# Fitting a helical minibinder to a Pseudovibrio acetyltransferase

The target is a GNAT family acetyltransferase from Pseudovibrio, possibly a single domain of the protein: MRVSFRSIPAVLTYNLRQSVLWPDSPIERVKVPKDEQALHIGAYEGENLIGVGSFFSDLPFVRLRKLAVLPEKQGCGVGSRLIRFAASQPDLQKAEQLWCDARQDAVLFYQRLGFRIEGDTFEKSGVVYVRALAEISALSQCPSLSGQSF

The starting design is a 73-residue minibinder: SEEELEEAAAAEALREFRALLERAFAEEMERRRARGEPLGEAEQAEYYRRLVRRLWRELFRMFDEALERRRRQ

The site lies mostly on the target's β-strands, where F61, W99 and L133 sit among charged residues such as D58, R63, R65, E118, R131 and E135. Target loops add P33, K34, P60 and E96. The binder lays two helices across this surface.

All structures and binding outcomes here are predictions from modelled interfaces, not measurements. Each trial mutates the parent, meaning the best design so far, and is compared with it. Mutations are always in the binder.

## Helix 2 and the target's strands

Trial 1 makes F63Y, adding a hydroxyl to a helix 2 ring that rests on the target's W99 and R131. The mutation is predicted to be tolerated, with no real gain, and the parent stays. Tyrosine keeps the same neighbours, and its hydroxyl appears to add little.

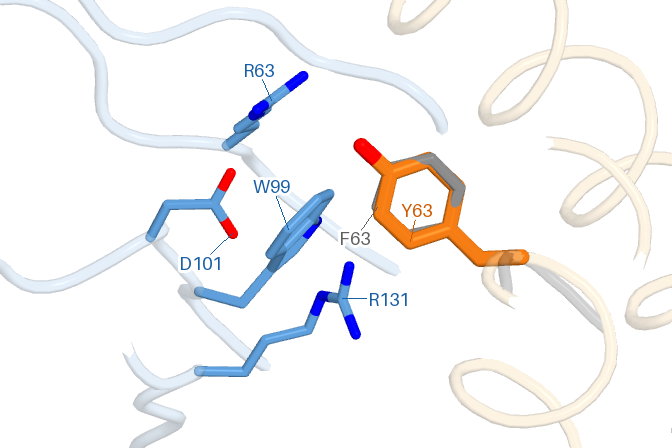
F63Y, with the old side chain in gray, the new one in orange, and target residues R63, W99, D101 and R131 in blue. Here and below, any dashes link polar atoms that lie close in one sampled model; only those that persist from model to model count as bonds in the text.

Trial 2, W56Y, changes a helix 2 tryptophan that lies against the target's E118 and L133. It scores far above the parent and takes its place. Y56 keeps those partners, reaches target F61 and hydrogen bonds to E118, although the salt bridge from binder R18 to target D58 is lost. The smaller ring probably fits this space better.

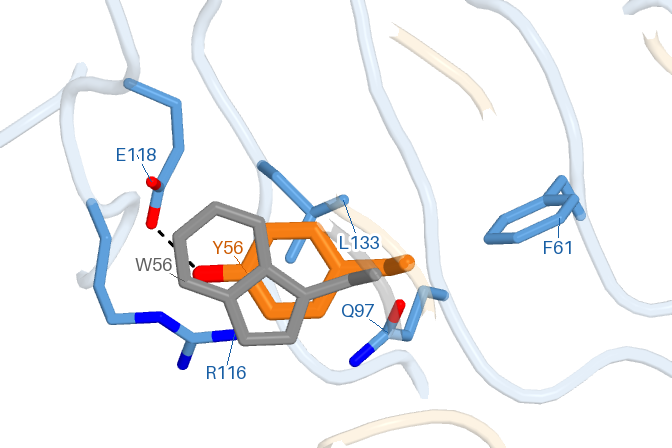
W56Y among target residues F61, E118 and L133.

One turn along, binder F60 sits against the target's W99, E118, R131 and L133, and trial 3 enlarges it with F60W. This is predicted to be severely damaging. The model can no longer place the binder with confidence, so there are no new contacts to read, but an indole may be too bulky for this spot.

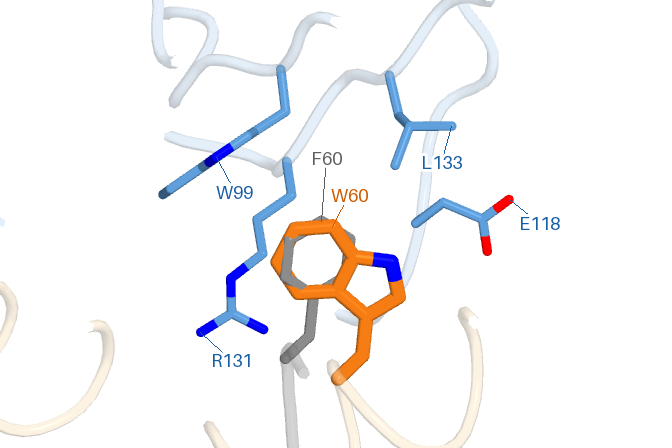
F60W with target residues W99, E118, R131 and L133.

Trial 4 is Y56P, replacing the tyrosine that touches the target's F61, E118 and L133. The variant scores below the parent. Proline retains only L133, and binder F17 loses target P60, while the R18 salt bridge returns. Lost packing is a likely cause, as is proline's tendency to disturb a helix.

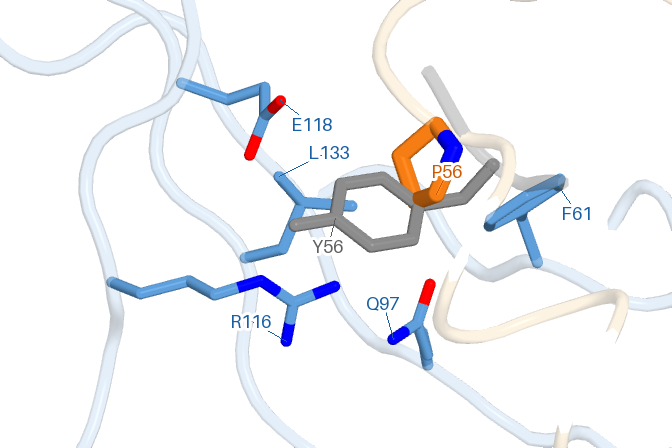
Y56P beside target residues F61, E118 and L133.

## Helix 1 along the target's K34, D58 and P60

In trial 5, F17Q puts a polar amide where a helix 1 ring covers the target's P60 and F61. The predicted damage is large. Q17 touches F61 but not P60, and elsewhere binder Y56 loses target F61 and binder E3 loses target P33. The R18 bridge again returns without rescuing the design. The ring may help seat both helices.

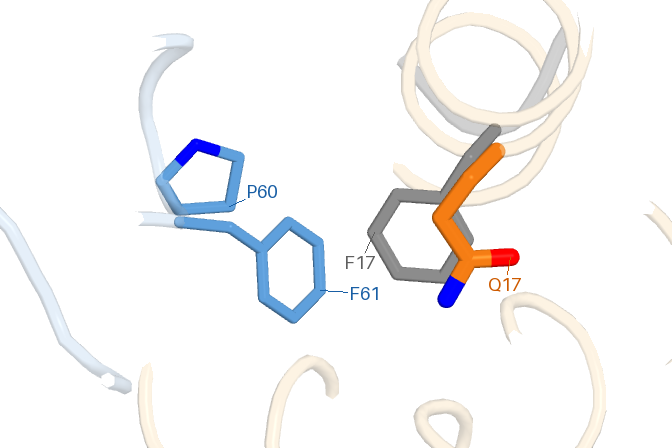
F17Q next to target residues P60 and F61.

Trial 6 combines E7H/L21V/D64I. In the parent, E7 lies against target P33 and forms a salt bridge with target K34, L21 touches target P60, and D64 on helix 2 pairs with target R131. The combination scores far below the parent and yields no reliable binding geometry. Removing acids that face positive charges is a plausible cause, though no single mutation can be blamed.

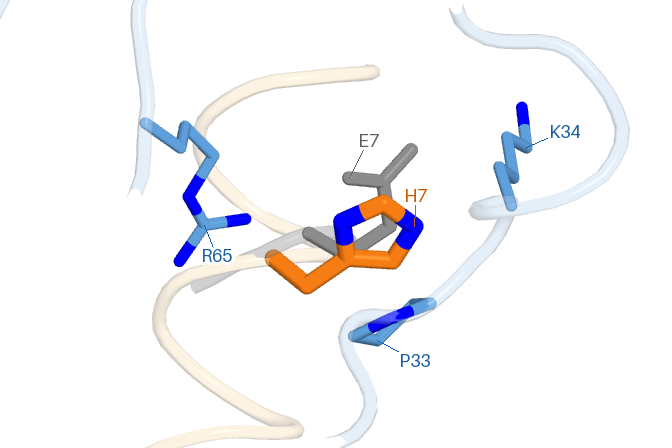
E7H, laid onto the parent's pose, near target residues P33, K34 and R65.

Trial 7 makes L14R at a helix 1 leucine that nestles against the target's D58 and F61. It is predicted to be very damaging, and the binder's placement becomes uncertain. Arginine could in principle pair with D58, but the position seems to need nonpolar contact with F61 more.

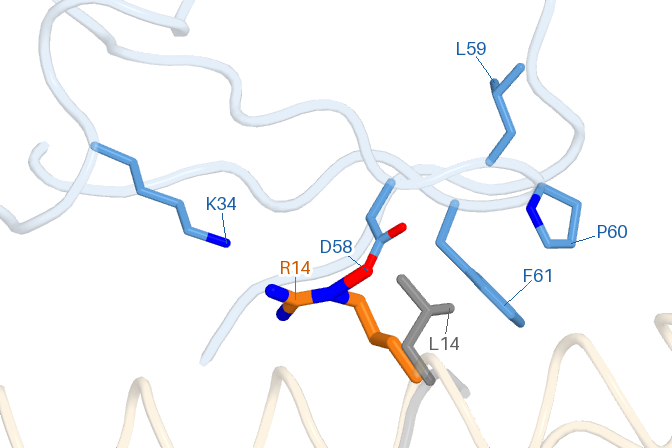
L14R with target residues D58, P60 and F61.

## Packing and charge across both helices

Trial 8 is A8L/Y56I/D64E. Binder A8 has no consistent target partner, Y56 meets the target's F61, E118 and L133, and D64 pairs with target R131. The result falls far below the parent. I56 keeps the packing partners without the hydrogen bond, E64 keeps the salt bridge, and the R18 bridge reappears, while binder V52 loses target E96. These modest changes do not explain so large a drop.

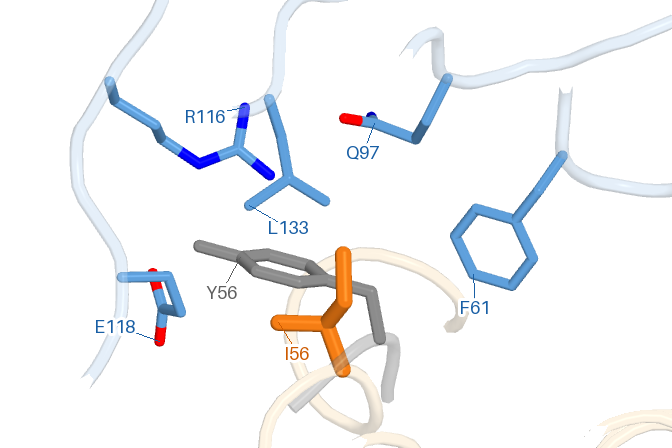
Y56I among target residues F61, E118 and L133.

Trial 9 brings together E4L/E6Q/F60I. Binder E4 only grazes target P33, E6 forms salt bridges with the target's R63, R65 and K124, and F60 covers the patch around target W99 and L133. The set is predicted to be heavily damaging, with no dependable model of the complex. Neutralizing E6 or removing the F60 ring could each be costly, but the trial cannot separate them.

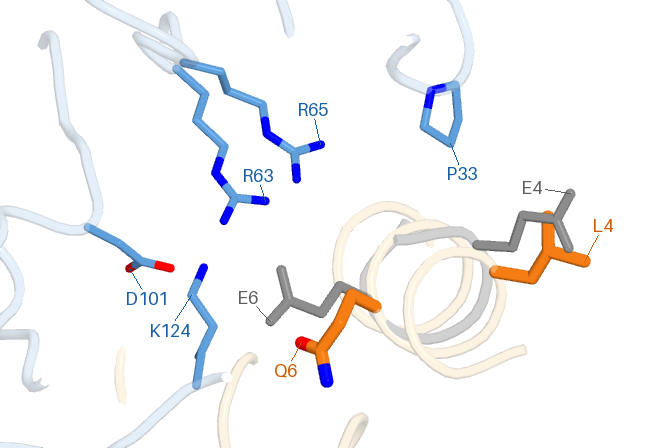
E6Q and E4L, laid onto the parent's pose, with target residues P33, R63, R65 and K124.

Trial 10, E4V/F17Y/V52I, changes the peripheral E4 along with F17 and V52, which both touch the target's P60 and F61. V52, on helix 2, also reaches target E96. This variant scores below the parent. V4 makes no lasting contact, Y17 keeps the old ring's partners, and I52 loses F61. That loss may matter, though the mutations are not tested apart.

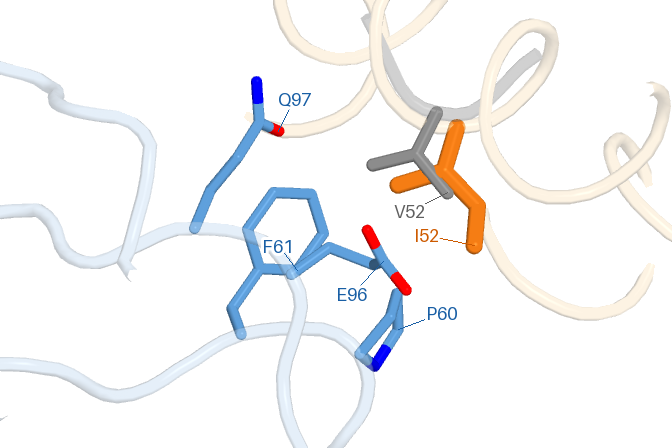
V52I beside target residues P60, F61 and E96.

Trial 11 changes the same valine alone, with V52F placing a ring by the target's P60, F61 and E96. It scores far below the parent, and the model finds no convincing way to dock it. Together with trial 10, this suggests little room for anything larger than valine.

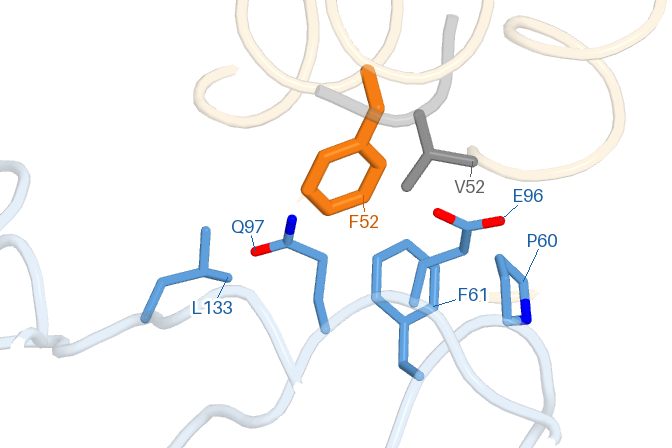
V52F with target residues P60, F61, E96 and Q97.

## Around the target's W99

Trial 12 makes A10Y at a helix 1 alanine that just brushes target R63. The mutation is predicted to be advantageous and is carried forward. Y10 lies against the target's D58 and W99 and hydrogen bonds to W99. It probably fills space that alanine leaves empty, with a ring for packing and a hydroxyl for polar contact.

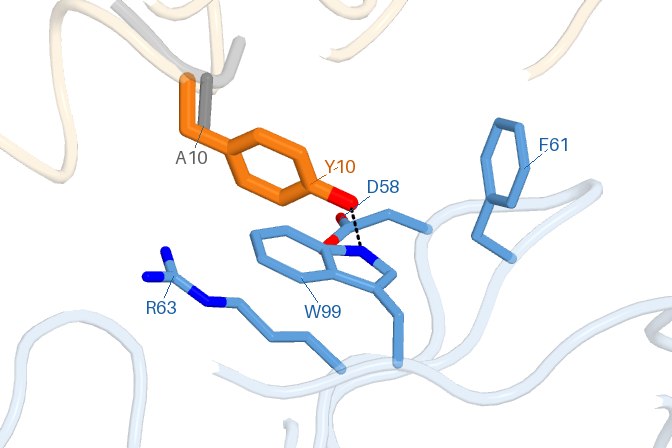
A10Y among target residues D58, F61, R63 and W99.

Trial 13 repeats F63Y in this new parent, where F63 touches the target's R63 as well as W99 and R131. It scores about level with the parent and is not kept. Y63 stays on W99 and R131 and hydrogen bonds to R63. The bond may only repay the cost of taking the hydroxyl out of water.

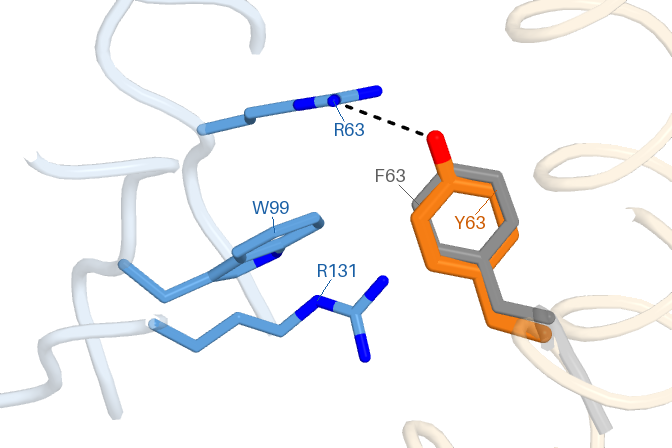
F63Y next to target residues R63, W99 and R131.

## From the target's F61 to its charged rim

Trial 14 is L14I/R53Y/Y56V. Binder L14 touches the target's D58 and F61, and R53 on helix 2 forms a salt bridge with target E135. Y56 now contacts the target's F61, Q97, E118 and L133, still hydrogen bonding to E118. The combination scores above the parent and replaces it.

I14 keeps the leucine's partners, and V56 still reaches F61, E118 and L133. Y53 lies across the target's R116 and E135, while binder R49 picks up a salt bridge to E135. Added packing with the charge pairing preserved could explain the gain, but no mutation earns the credit alone. The hydrogen bond at position 56 is evidently dispensable in this setting.

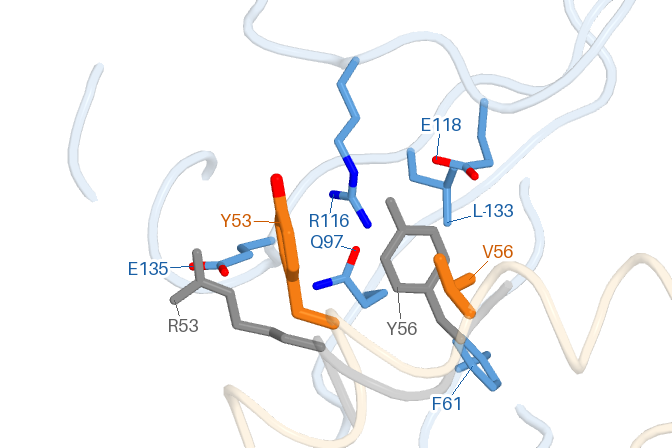
Y56V and R53Y with target residues F61, R116, E118, L133 and E135.

In trial 15, E3Q neutralizes a glutamate near the start of helix 1 that touches target P33 and pairs with target R65. It is predicted to be tolerated but no better, so E3 stays. Q3 keeps P33 and trades the salt bridge for a hydrogen bond to the backbone of target K31, apparently an even exchange.

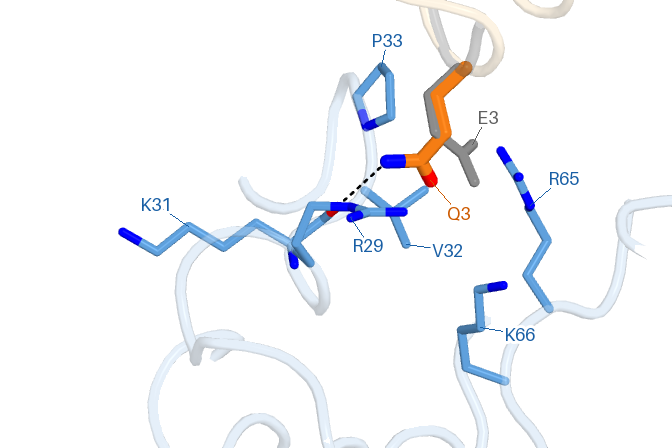
E3Q near target residues K31, P33 and R65.

Trial 16 makes E6D/I14E/V56L. Binder E6 pairs with the target's R63, R65 and K124, I14 rests on target D58 and F61, and V56 meets target F61, E118 and L133. The variant scores far below the parent, and its position on the target is unresolved. A new acid beside D58 may be repelled, and the shorter aspartate may reach its partners poorly, but neither effect is isolated from V56L.

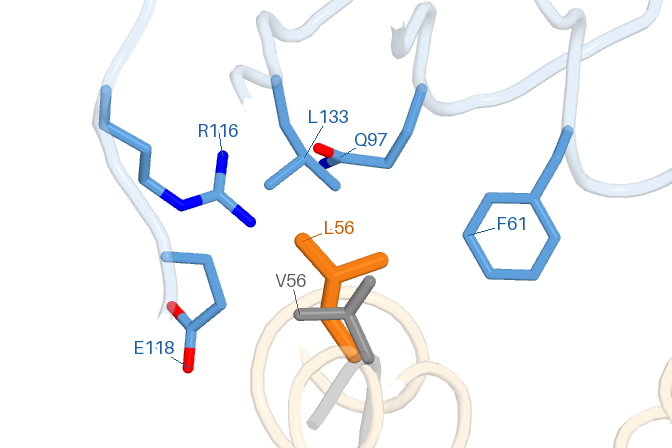
V56L, laid onto the parent's pose, with target residues F61, E118 and L133.

## The whole interface

The best design comes from trial 14. It differs from the start by A10Y/L14I/R53Y/W56V, scores far above it, and has a confidently predicted interface.

Its sequence is: SEEELEEAAYAEAIREFRALLERAFAEEMERRRARGEPLGEAEQAEYYRRLVYRLVRELFRMFDEALERRRRQ

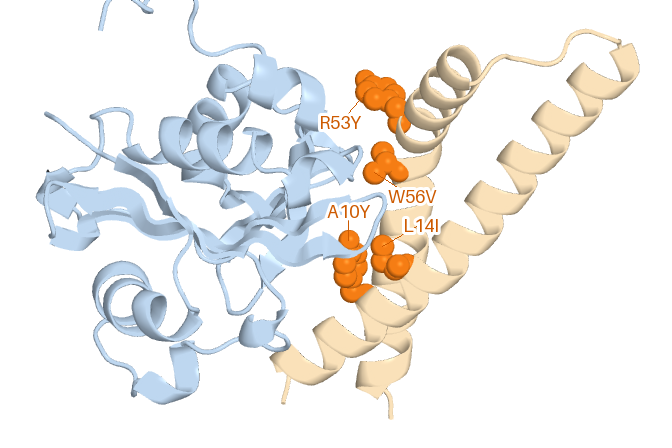
The final complex, with the target in pale blue, the binder in pale orange, and side chains that differ from the start as orange spheres.

The predictions favor a binder that surrounds the target's P60 and F61 with closely fitted nonpolar side chains: leucine or isoleucine at 14, phenylalanine at 17 and valine at 52. Binder position 56 does best with something smaller than tryptophan that reaches F61, either tyrosine or, alongside I14 and Y53, valine. Near target W99, they favor tyrosine at binder position 10, phenylalanine at 60 and either ring at 63.

At the rim, the best design keeps binder E6, E7 and D64 opposite positive charges, and sets R49 and Y53 against target E135, although none of these is tested singly. The charge at binder position 3 appears optional. The predictions argue against extra bulk at 52 or 60, a charge at 14, glutamine at 17 and proline at 56, and they give little reason to trade good packing for another salt bridge.